The target is a protein from Chloroflexota annotated as a chordopoxvirus fusion protein, and the sequence shown may be just one of its domains.

Target sequence: MERSGVTAEMYQTITAIVEDKLRDIRVTRESFDRLTEAQARSEERLGRVEQALEKLVHIQSHLAKEVGALSTTIGFGLEDVAKVVLPGYLERHFNISLKKELERRFFSLDGRELEVNLYGEGKRNGKKVTIIGEAKSRIYDREVRRFVRQISPLLPHISGDVIKVMFGFLIHPSAEKPAQEAEIILIASYQR

The starting design is a 92-residue helical minibinder: SSLIEEVKAMSIKEFVEYVAELIREIFEDPDDAEEVIEVMRETARKATEYVERVYGPLTPELELKVKLIILIITRDAIYFQLEKVARRARSQ

Modelled complex:
Amino acid sequence: MERSGVTAEMYQTITAIVEDKLRDIRVTRESFDRLTEAQARSEERLGRVEQALEKLVHIQSHLAKEVGALSTTIGFGLEDVAKVVLPGYLERHFNISLKKELERRFFSLDGRELEVNLYGEGKRNGKKVTIIGEAKSRIYDREVRRFVRQISPLLPHISGDVIKVMFGFLIHPSAEKPAQEAEIILIASYQR
Amino acid sequence: SSLIEEVKAMSIKEFVEYVAELIREIFEDPDDAEEVIEVMRETARKATEYVERVYGPLTPELELKVKLIILIITRDAIYFQLEKVARRARSQ
């Protein structure tokens, strides 16, 4: 599909670069083949945009590694990060409005205790939804399958739609297929 | 690198302003940049308030976690705003 004007194509290119820089380690670039002076100024601006995004990605990656290395010695943990991040993310991307902060919740079912690390209630398009989530530093296929097994007994006891979320600093590619199959939203600070 | 050491030495306020300048480089229309910056600043305030309420005064280690939260939200906000810009451009 061809977009009108140099400005439209430039913003589409920037969007693709942001997606690569913020989800994927690999960098994708497009070049403008038919340069005029206006196109050359657009390429210079695109260069500055790429540099700003590279700085953000670099800083985030380094800080995520340092926070991971410190997590065993500091009380502020990954669940705290998720509690601050997830409400805005869910609202922007899924139109979900939470009623209260996400919280740790225990359930007693048939003599067993089930713990949900990130529990919340809210609405999406006027309908009640329940958020069931977990924060893990690294999320592989194993973590996804374990999460599914852990929450499965609870699901029949929840009325309305259930939104299942896993938040992590790293989401390994092996987690993507089982999460898609189980309808789990994966959210990460960066991906390997 | 020297950038990472500079960032680690910044106060939360200095870090927010540094990131705001990077956001301004990304968006041609300053109104789009300011939309993202407002999300970032609100997050910085909420994260700082949360950490101070629960864990007490910010230590350098807690500041690193707050900075990471700011970047996670800023990345998402940039992404969201760029999609809005792209939609506007397609309808022109």

The site is largely helical. It includes a hydrophobic stretch from target Val49 to Leu70, a loop bearing Phe76, and a helix running from Asp80 to His93. The binder's fourth helix lies across much of this surface, assisted by the other three.

All structures here are computed, as is every verdict on whether binding improves, weakens or holds; nothing is measured. Each candidate carries one or two replacements in the binder and is compared with the template, the best design up to that point.

## Candidate 1: position 82

L82A leaves predicted affinity about the same. Binder Leu82, in helix 4, has no consistent partner, while the smaller alanine meets target Leu35. Contacts appear around binder Ile26 and Phe27 and disappear near target Arg92 and His93, perhaps an even trade. The starting design remains the template.

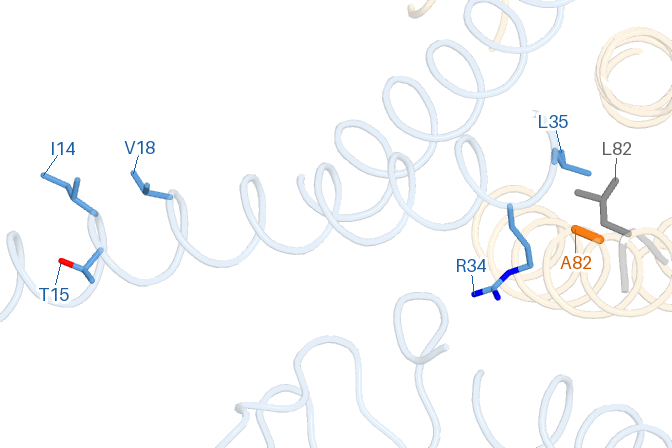
L82A near target Val18, Arg34 and Leu35, with the old side chain in gray, the new one in orange and target residues in blue. The close-ups each come from a single predicted structure, whose polar contacts are dashed; some don't hold up in repeat predictions, and the text doesn't count them.

## Candidate 2: position 75

R75F is expected neither to help nor to hurt. Binder Arg75, in helix 4, hydrogen-bonds to the backbone of target Ala188 and Ser189. Phenylalanine cannot, and instead rests against target Leu56, Val57 and Gln60 as the pose shifts. Those hydrogen bonds appear dispensable, though the replacement is not kept.

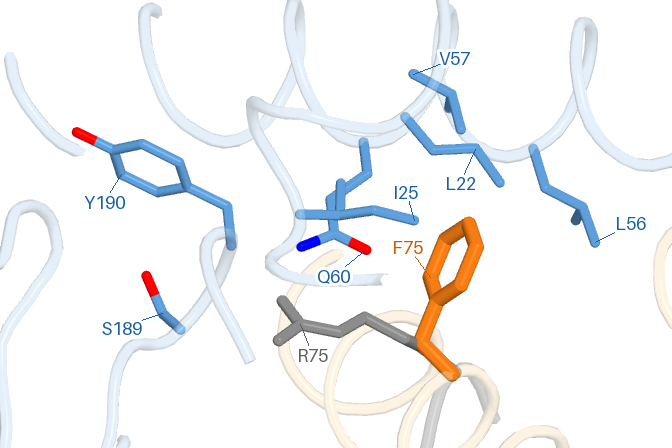
R75F with target Leu56, Val57, Gln60 and Ser189.

## Candidate 3: position 80

With F80E, predicted affinity holds steady. Binder Phe80, in helix 4, lies against target Arg92, whereas glutamate contacts target Arg192. The aromatic ring seems unnecessary here, and the template stays.

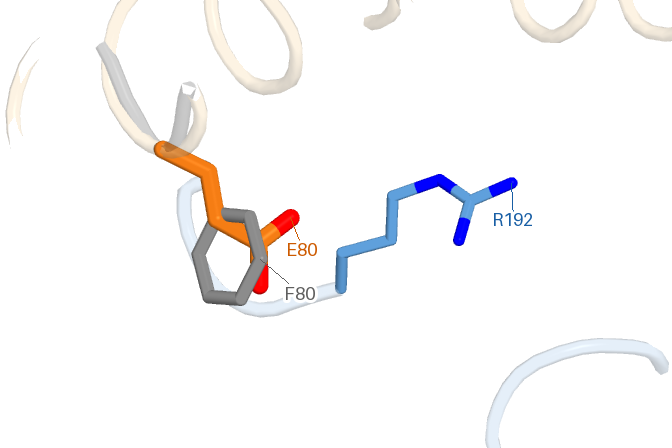
F80E beside target Arg192, with the old binder superimposed on the new pose.

## Candidate 4: positions 75 and 90

R75Q and R90F together make little predicted difference. Glutamine exchanges the arginine's backbone hydrogen bonds for one to target Gln60 and touches target Leu56 and Val57. Binder position 90, late in helix 4, has no lasting contact before or after. Neither replacement is retained.

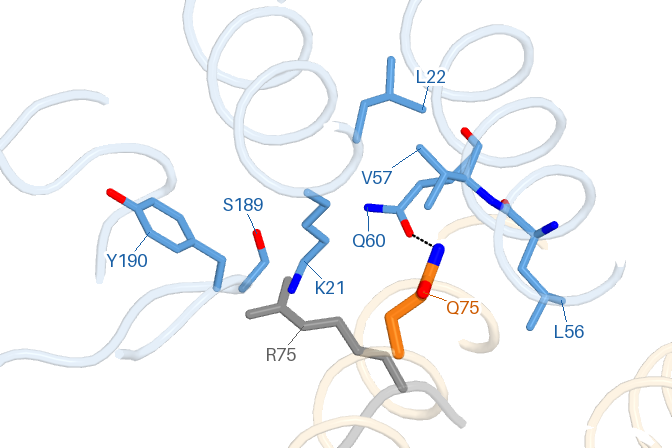
R75Q among target Leu56, Val57, Gln60 and Ser189.

## Candidate 5: position 78

Predicted affinity is essentially unchanged by I78L. Binder Ile78, in helix 4, only grazes target Leu56, and leucine likewise brushes target Leu53 and Leu56. Swapping isomers at such a marginal contact plausibly changes little, and the template stands.

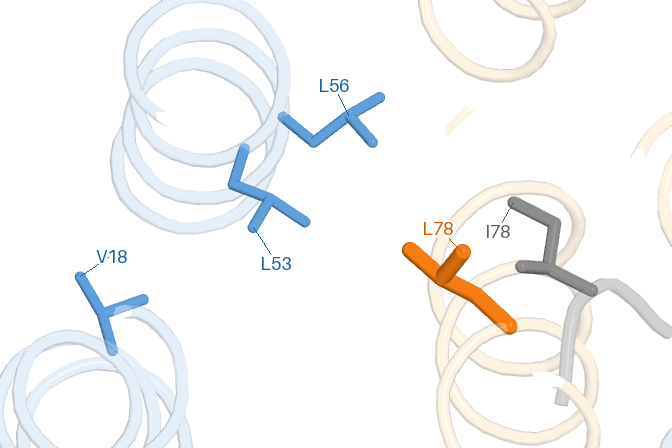
I78L near target Val18, Leu53 and Leu56.

## Candidate 6: positions 22 and 25

With L22R and E25Y, both in helix 2, predicted affinity falls. Binder Leu22 nestles against target Ala52, Lys55 and Leu56. Arginine keeps the Leu56 contact but brings positive charge close to Lys55. Tyrosine gives up binder Glu25's salt bridge with target Arg48 and only skims target Val49. Charge repulsion and poorer packing are plausible causes, though the replacements are not separated. Both are discarded.

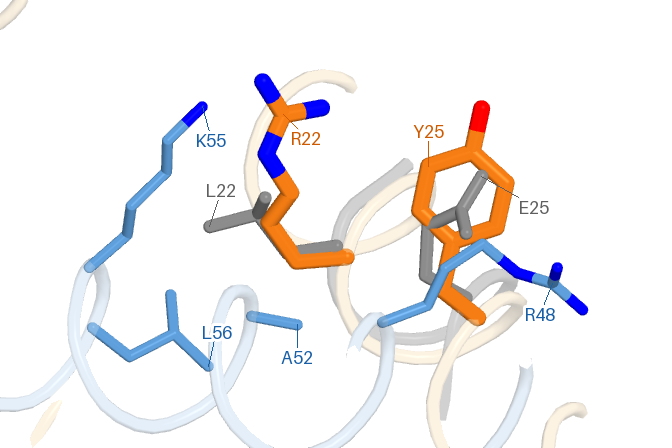
L22R and E25Y facing target Arg48, Ala52, Lys55 and Leu56.

## Candidate 7: position 65

K65Y raises predicted affinity. Binder Lys65, in helix 4, lies among target Val67, Ile74 and Phe76 and hydrogen-bonds to the Phe76 backbone. Tyrosine loses that bond and rests against Phe76. An aromatic ring probably suits this hydrophobic neighborhood better than a charged amine, which is costly to remove from water. This candidate becomes the template.

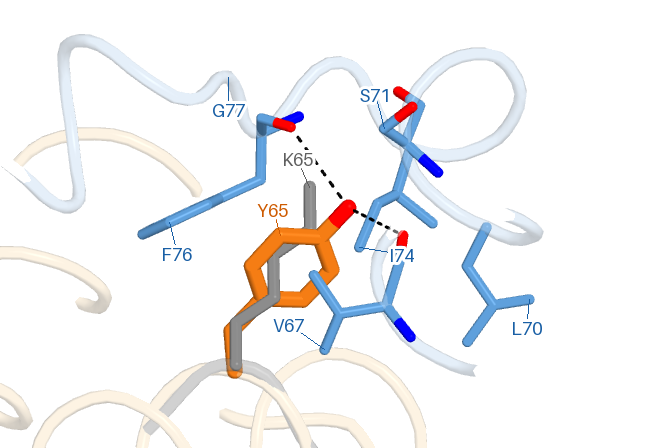
K65Y with target Val67, Leu70, Ile74 and Phe76.

## Candidate 8: positions 27 and 47

The pair F27L and A47L is expected to hurt. Binder position 27, in a loop, is only lightly in touch with target Arg45 either way. In helix 3, Leu47 presses on target Val84, which alanine scarcely reached. However, binder Ile69 loses Val84, Ile72 loses target Val85, and Asp76 loses its salt bridge with target Arg92. The larger side chain may displace helix 4, although F27L could also contribute. The template is unchanged.

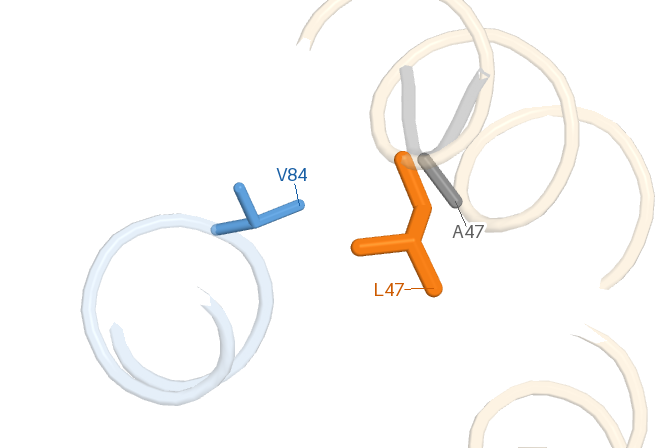
A47L next to target Val84.

## Candidate 9: positions 18 and 75

Y18F with R75P preserves predicted affinity. In helix 2, phenylalanine settles against target Ile59, which tyrosine only brushed. Proline loosens the contact that binder Arg75 makes with target Gln60 in this template. Proline usually strains a helix, and the contacts do not explain why the pair is tolerated. It is not adopted.

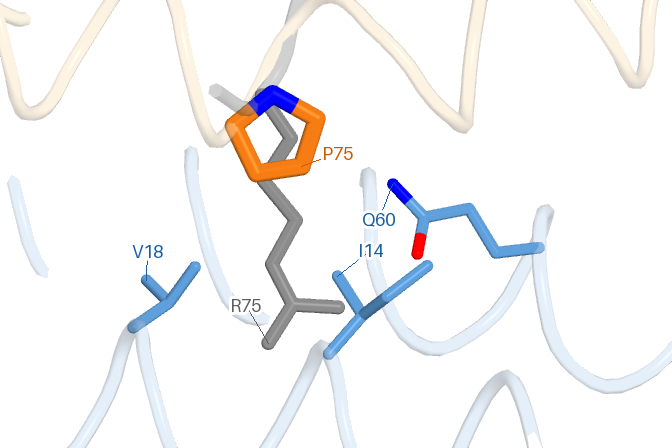
R75P near target Ile14, Val18 and Gln60, with the old binder overlaid on the new pose.

## Candidate 10: position 54

V54K brings no clear predicted change. Binder Val54, in helix 3, has no regular partner. Lysine forms a salt bridge with target Asp80 but also approaches target Lys83, so attraction and repulsion may cancel. The template keeps valine.

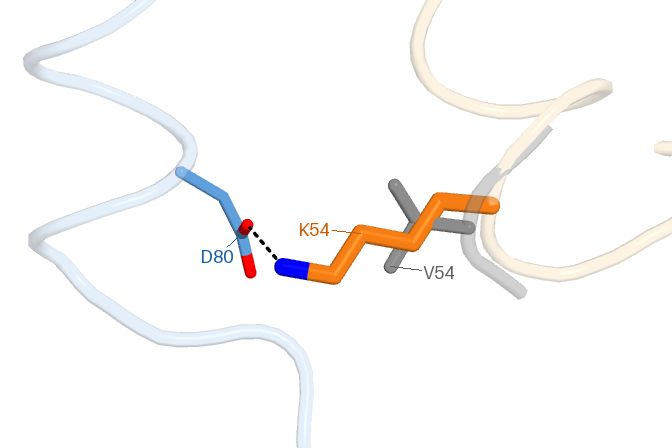
V54K beside target Asp80.

## Candidate 11: positions 28 and 73

Predicted affinity rises with E28Q and I73A. Binder loop residue 28 contacts target Arg45 both before and after, and helix 4 residue 73 likewise keeps target Val85. Elsewhere, binder Val39 reaches target Arg92, while binder Arg75 comes near the like-charged target Lys21. Alanine favors helices and may allow a closer fit, but the contacts offer no clear explanation, and neither replacement can be credited alone. Both join K65Y in the template.

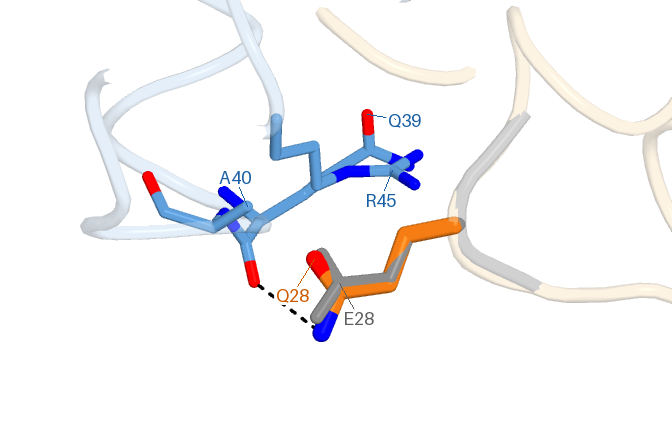
E28Q near target Gln39, Ala40 and Arg45, with the old binder superimposed on the new pose.

## Candidate 12: positions 25 and 68

E25Q plus L68M leaves predicted affinity level. Glutamine gives up the salt bridge to target Arg48. Binder Leu68, in helix 4, meets target Leu63, Ala64 and Val67, while methionine keeps only Val67. The salt bridge thus seems optional, which points tentatively to L22R in candidate 6. The template stays.

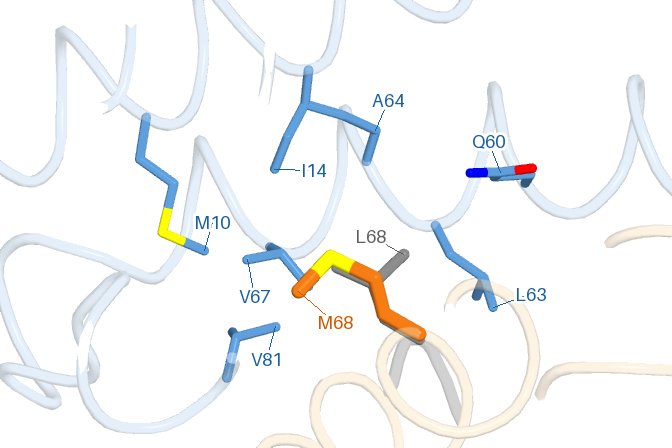
L68M among target Gln60, Leu63, Ala64 and Val67.

## Candidate 13: position 75

R75Q, now on its own, has little effect on predicted affinity. It removes the positive charge near target Lys21, leaving faint contacts with target Val57, Gln60 and Tyr190. That repulsion apparently costs little, and arginine remains.

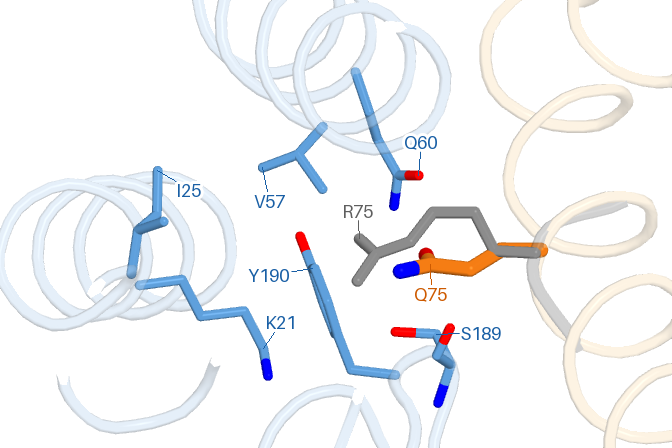
R75Q with target Lys21, Val57, Gln60 and Tyr190.

## Candidate 14: positions 47 and 71

A47L combined with L71T makes predicted affinity fall sharply. Binder Leu71, in helix 4, rests on target Ile59 and Gln60; the shorter, polar threonine loses Ile59. Leu47 again takes up target Val84 as binder Ile69 loses it. Lost hydrophobic packing and crowding may both contribute, and the pair is dropped.

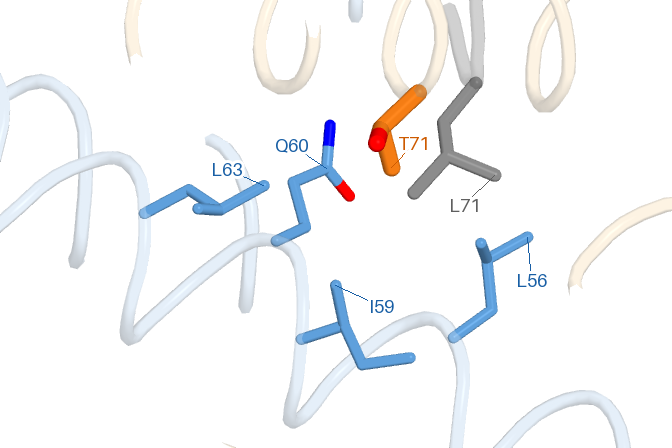
L71T facing target Leu56, Ile59, Gln60 and Leu63.

## Candidate 15: positions 71 and 76

L71R and D76G are expected to hurt greatly. Arginine still reaches target Ile59 and hydrogen-bonds to target Gln60 and the Leu56 backbone, but puts charge on a mostly hydrophobic surface. Glycine, which tends to destabilize helices, forfeits binder Asp76's interactions with target Tyr89, Arg92 and His93. The pose shifts, and binder Ile4 and Val19 lose contacts. The new hydrogen bonds evidently do not compensate, so the template stands.

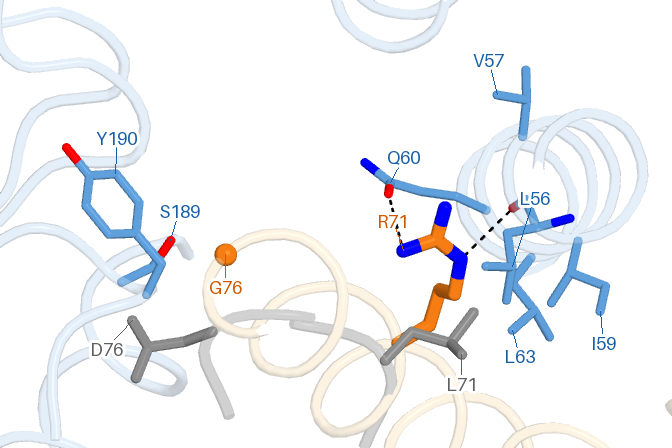
L71R and D76G with target Leu56, Ile59, Gln60, Ser189 and Tyr190.

## Candidate 16: positions 62 and 73

L62A with A73M, both in helix 4, lowers predicted affinity. Binder Leu62 grazes target Ile74, and alanine grazes target Phe76 instead. Methionine keeps target Val85 and extends to target Gly88. A preference for a small residue at 73 would fit both this result and candidate 11, but neither isolates it. The pair is set aside.

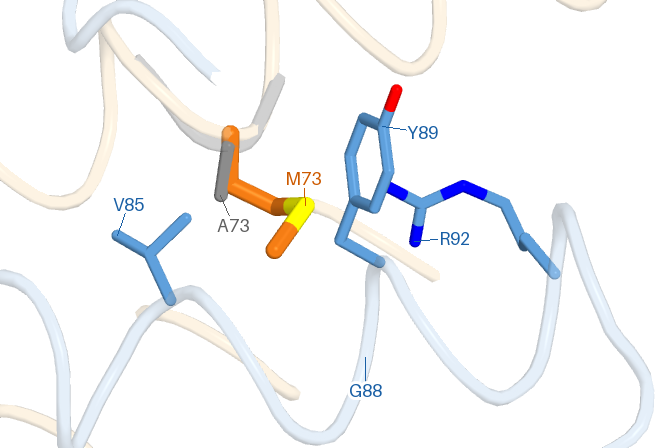
A73M near target Val85, Gly88, Tyr89 and Arg92.

## Candidate 17: position 76

Predicted affinity scarcely moves with D76L. Leucine loses the salt bridge to target Arg92 and the hydrogen bond to target His93, but lies against target Tyr89, Ile187 and Ser189. Packing can apparently substitute for these polar interactions, an option glycine lacks. The template keeps aspartate.

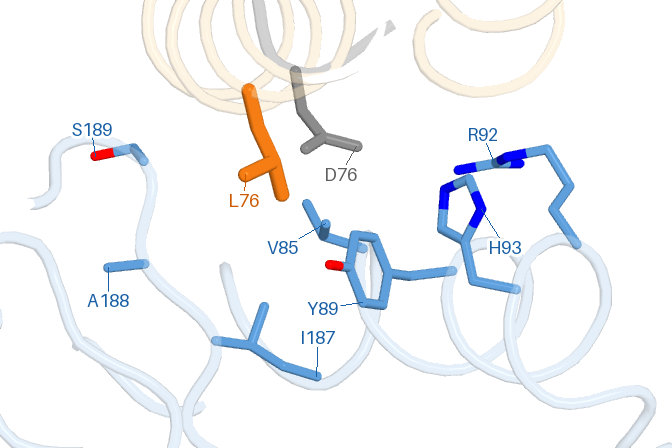
D76L among target Tyr89, Arg92, His93, Ile187 and Ser189.

## What the target wants

The best design is candidate 11, carrying E28Q, K65Y and I73A. Its predicted affinity is far above that of the start, and its interface is modelled with confidence.

Final sequence: SSLIEEVKAMSIKEFVEYVAELIREIFQDPDDAEEVIEVMRETARKATEYVERVYGPLTPELELYVKLIILIATRDAIYFQLEKVARRARSQ

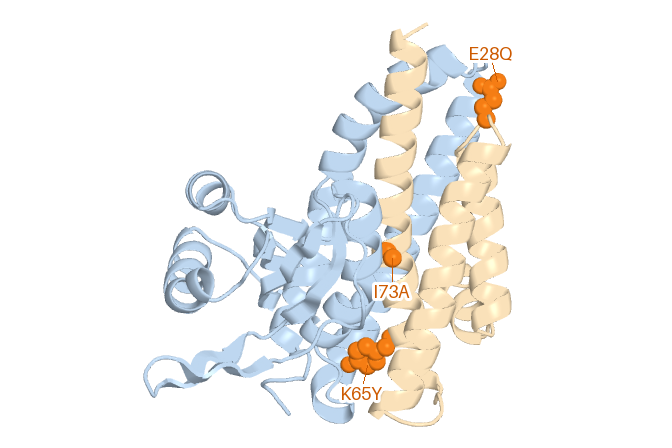
The final complex, with the target in pale blue, the binder in pale orange and side chains that differ from the start as orange spheres.

The predictions favor a largely hydrophobic interface. The clearest preference is for tyrosine over lysine at binder position 65, which in the final model contacts target Val67, Ile74 and Phe76. Binder Leu22 and Leu71 appear worth keeping against the target surface from Ala52 to Gln60. Alanine is favored at binder positions 47 and 73, facing target Val84 and Val85, as is glutamine at 28, although this evidence comes from paired replacements.

Binder Leu3, Ile4 and Val7 around target Ile59, Ile69 and Ile72 on target Val84 and Val85, and Tyr50 and Tyr55 bonded to target Asp80 also carry the modelled interface, but are untested. Binder position 75 tolerates varied side chains, 68 accepts leucine or methionine, and 76 accepts aspartate or leucine.

The predictions argue against designs with positive charge at binder position 22, polar or charged residues at 71, added bulk at 47 or 73, or glycine at 76. Individual salt bridges appear to matter less than well-fitted nonpolar side chains.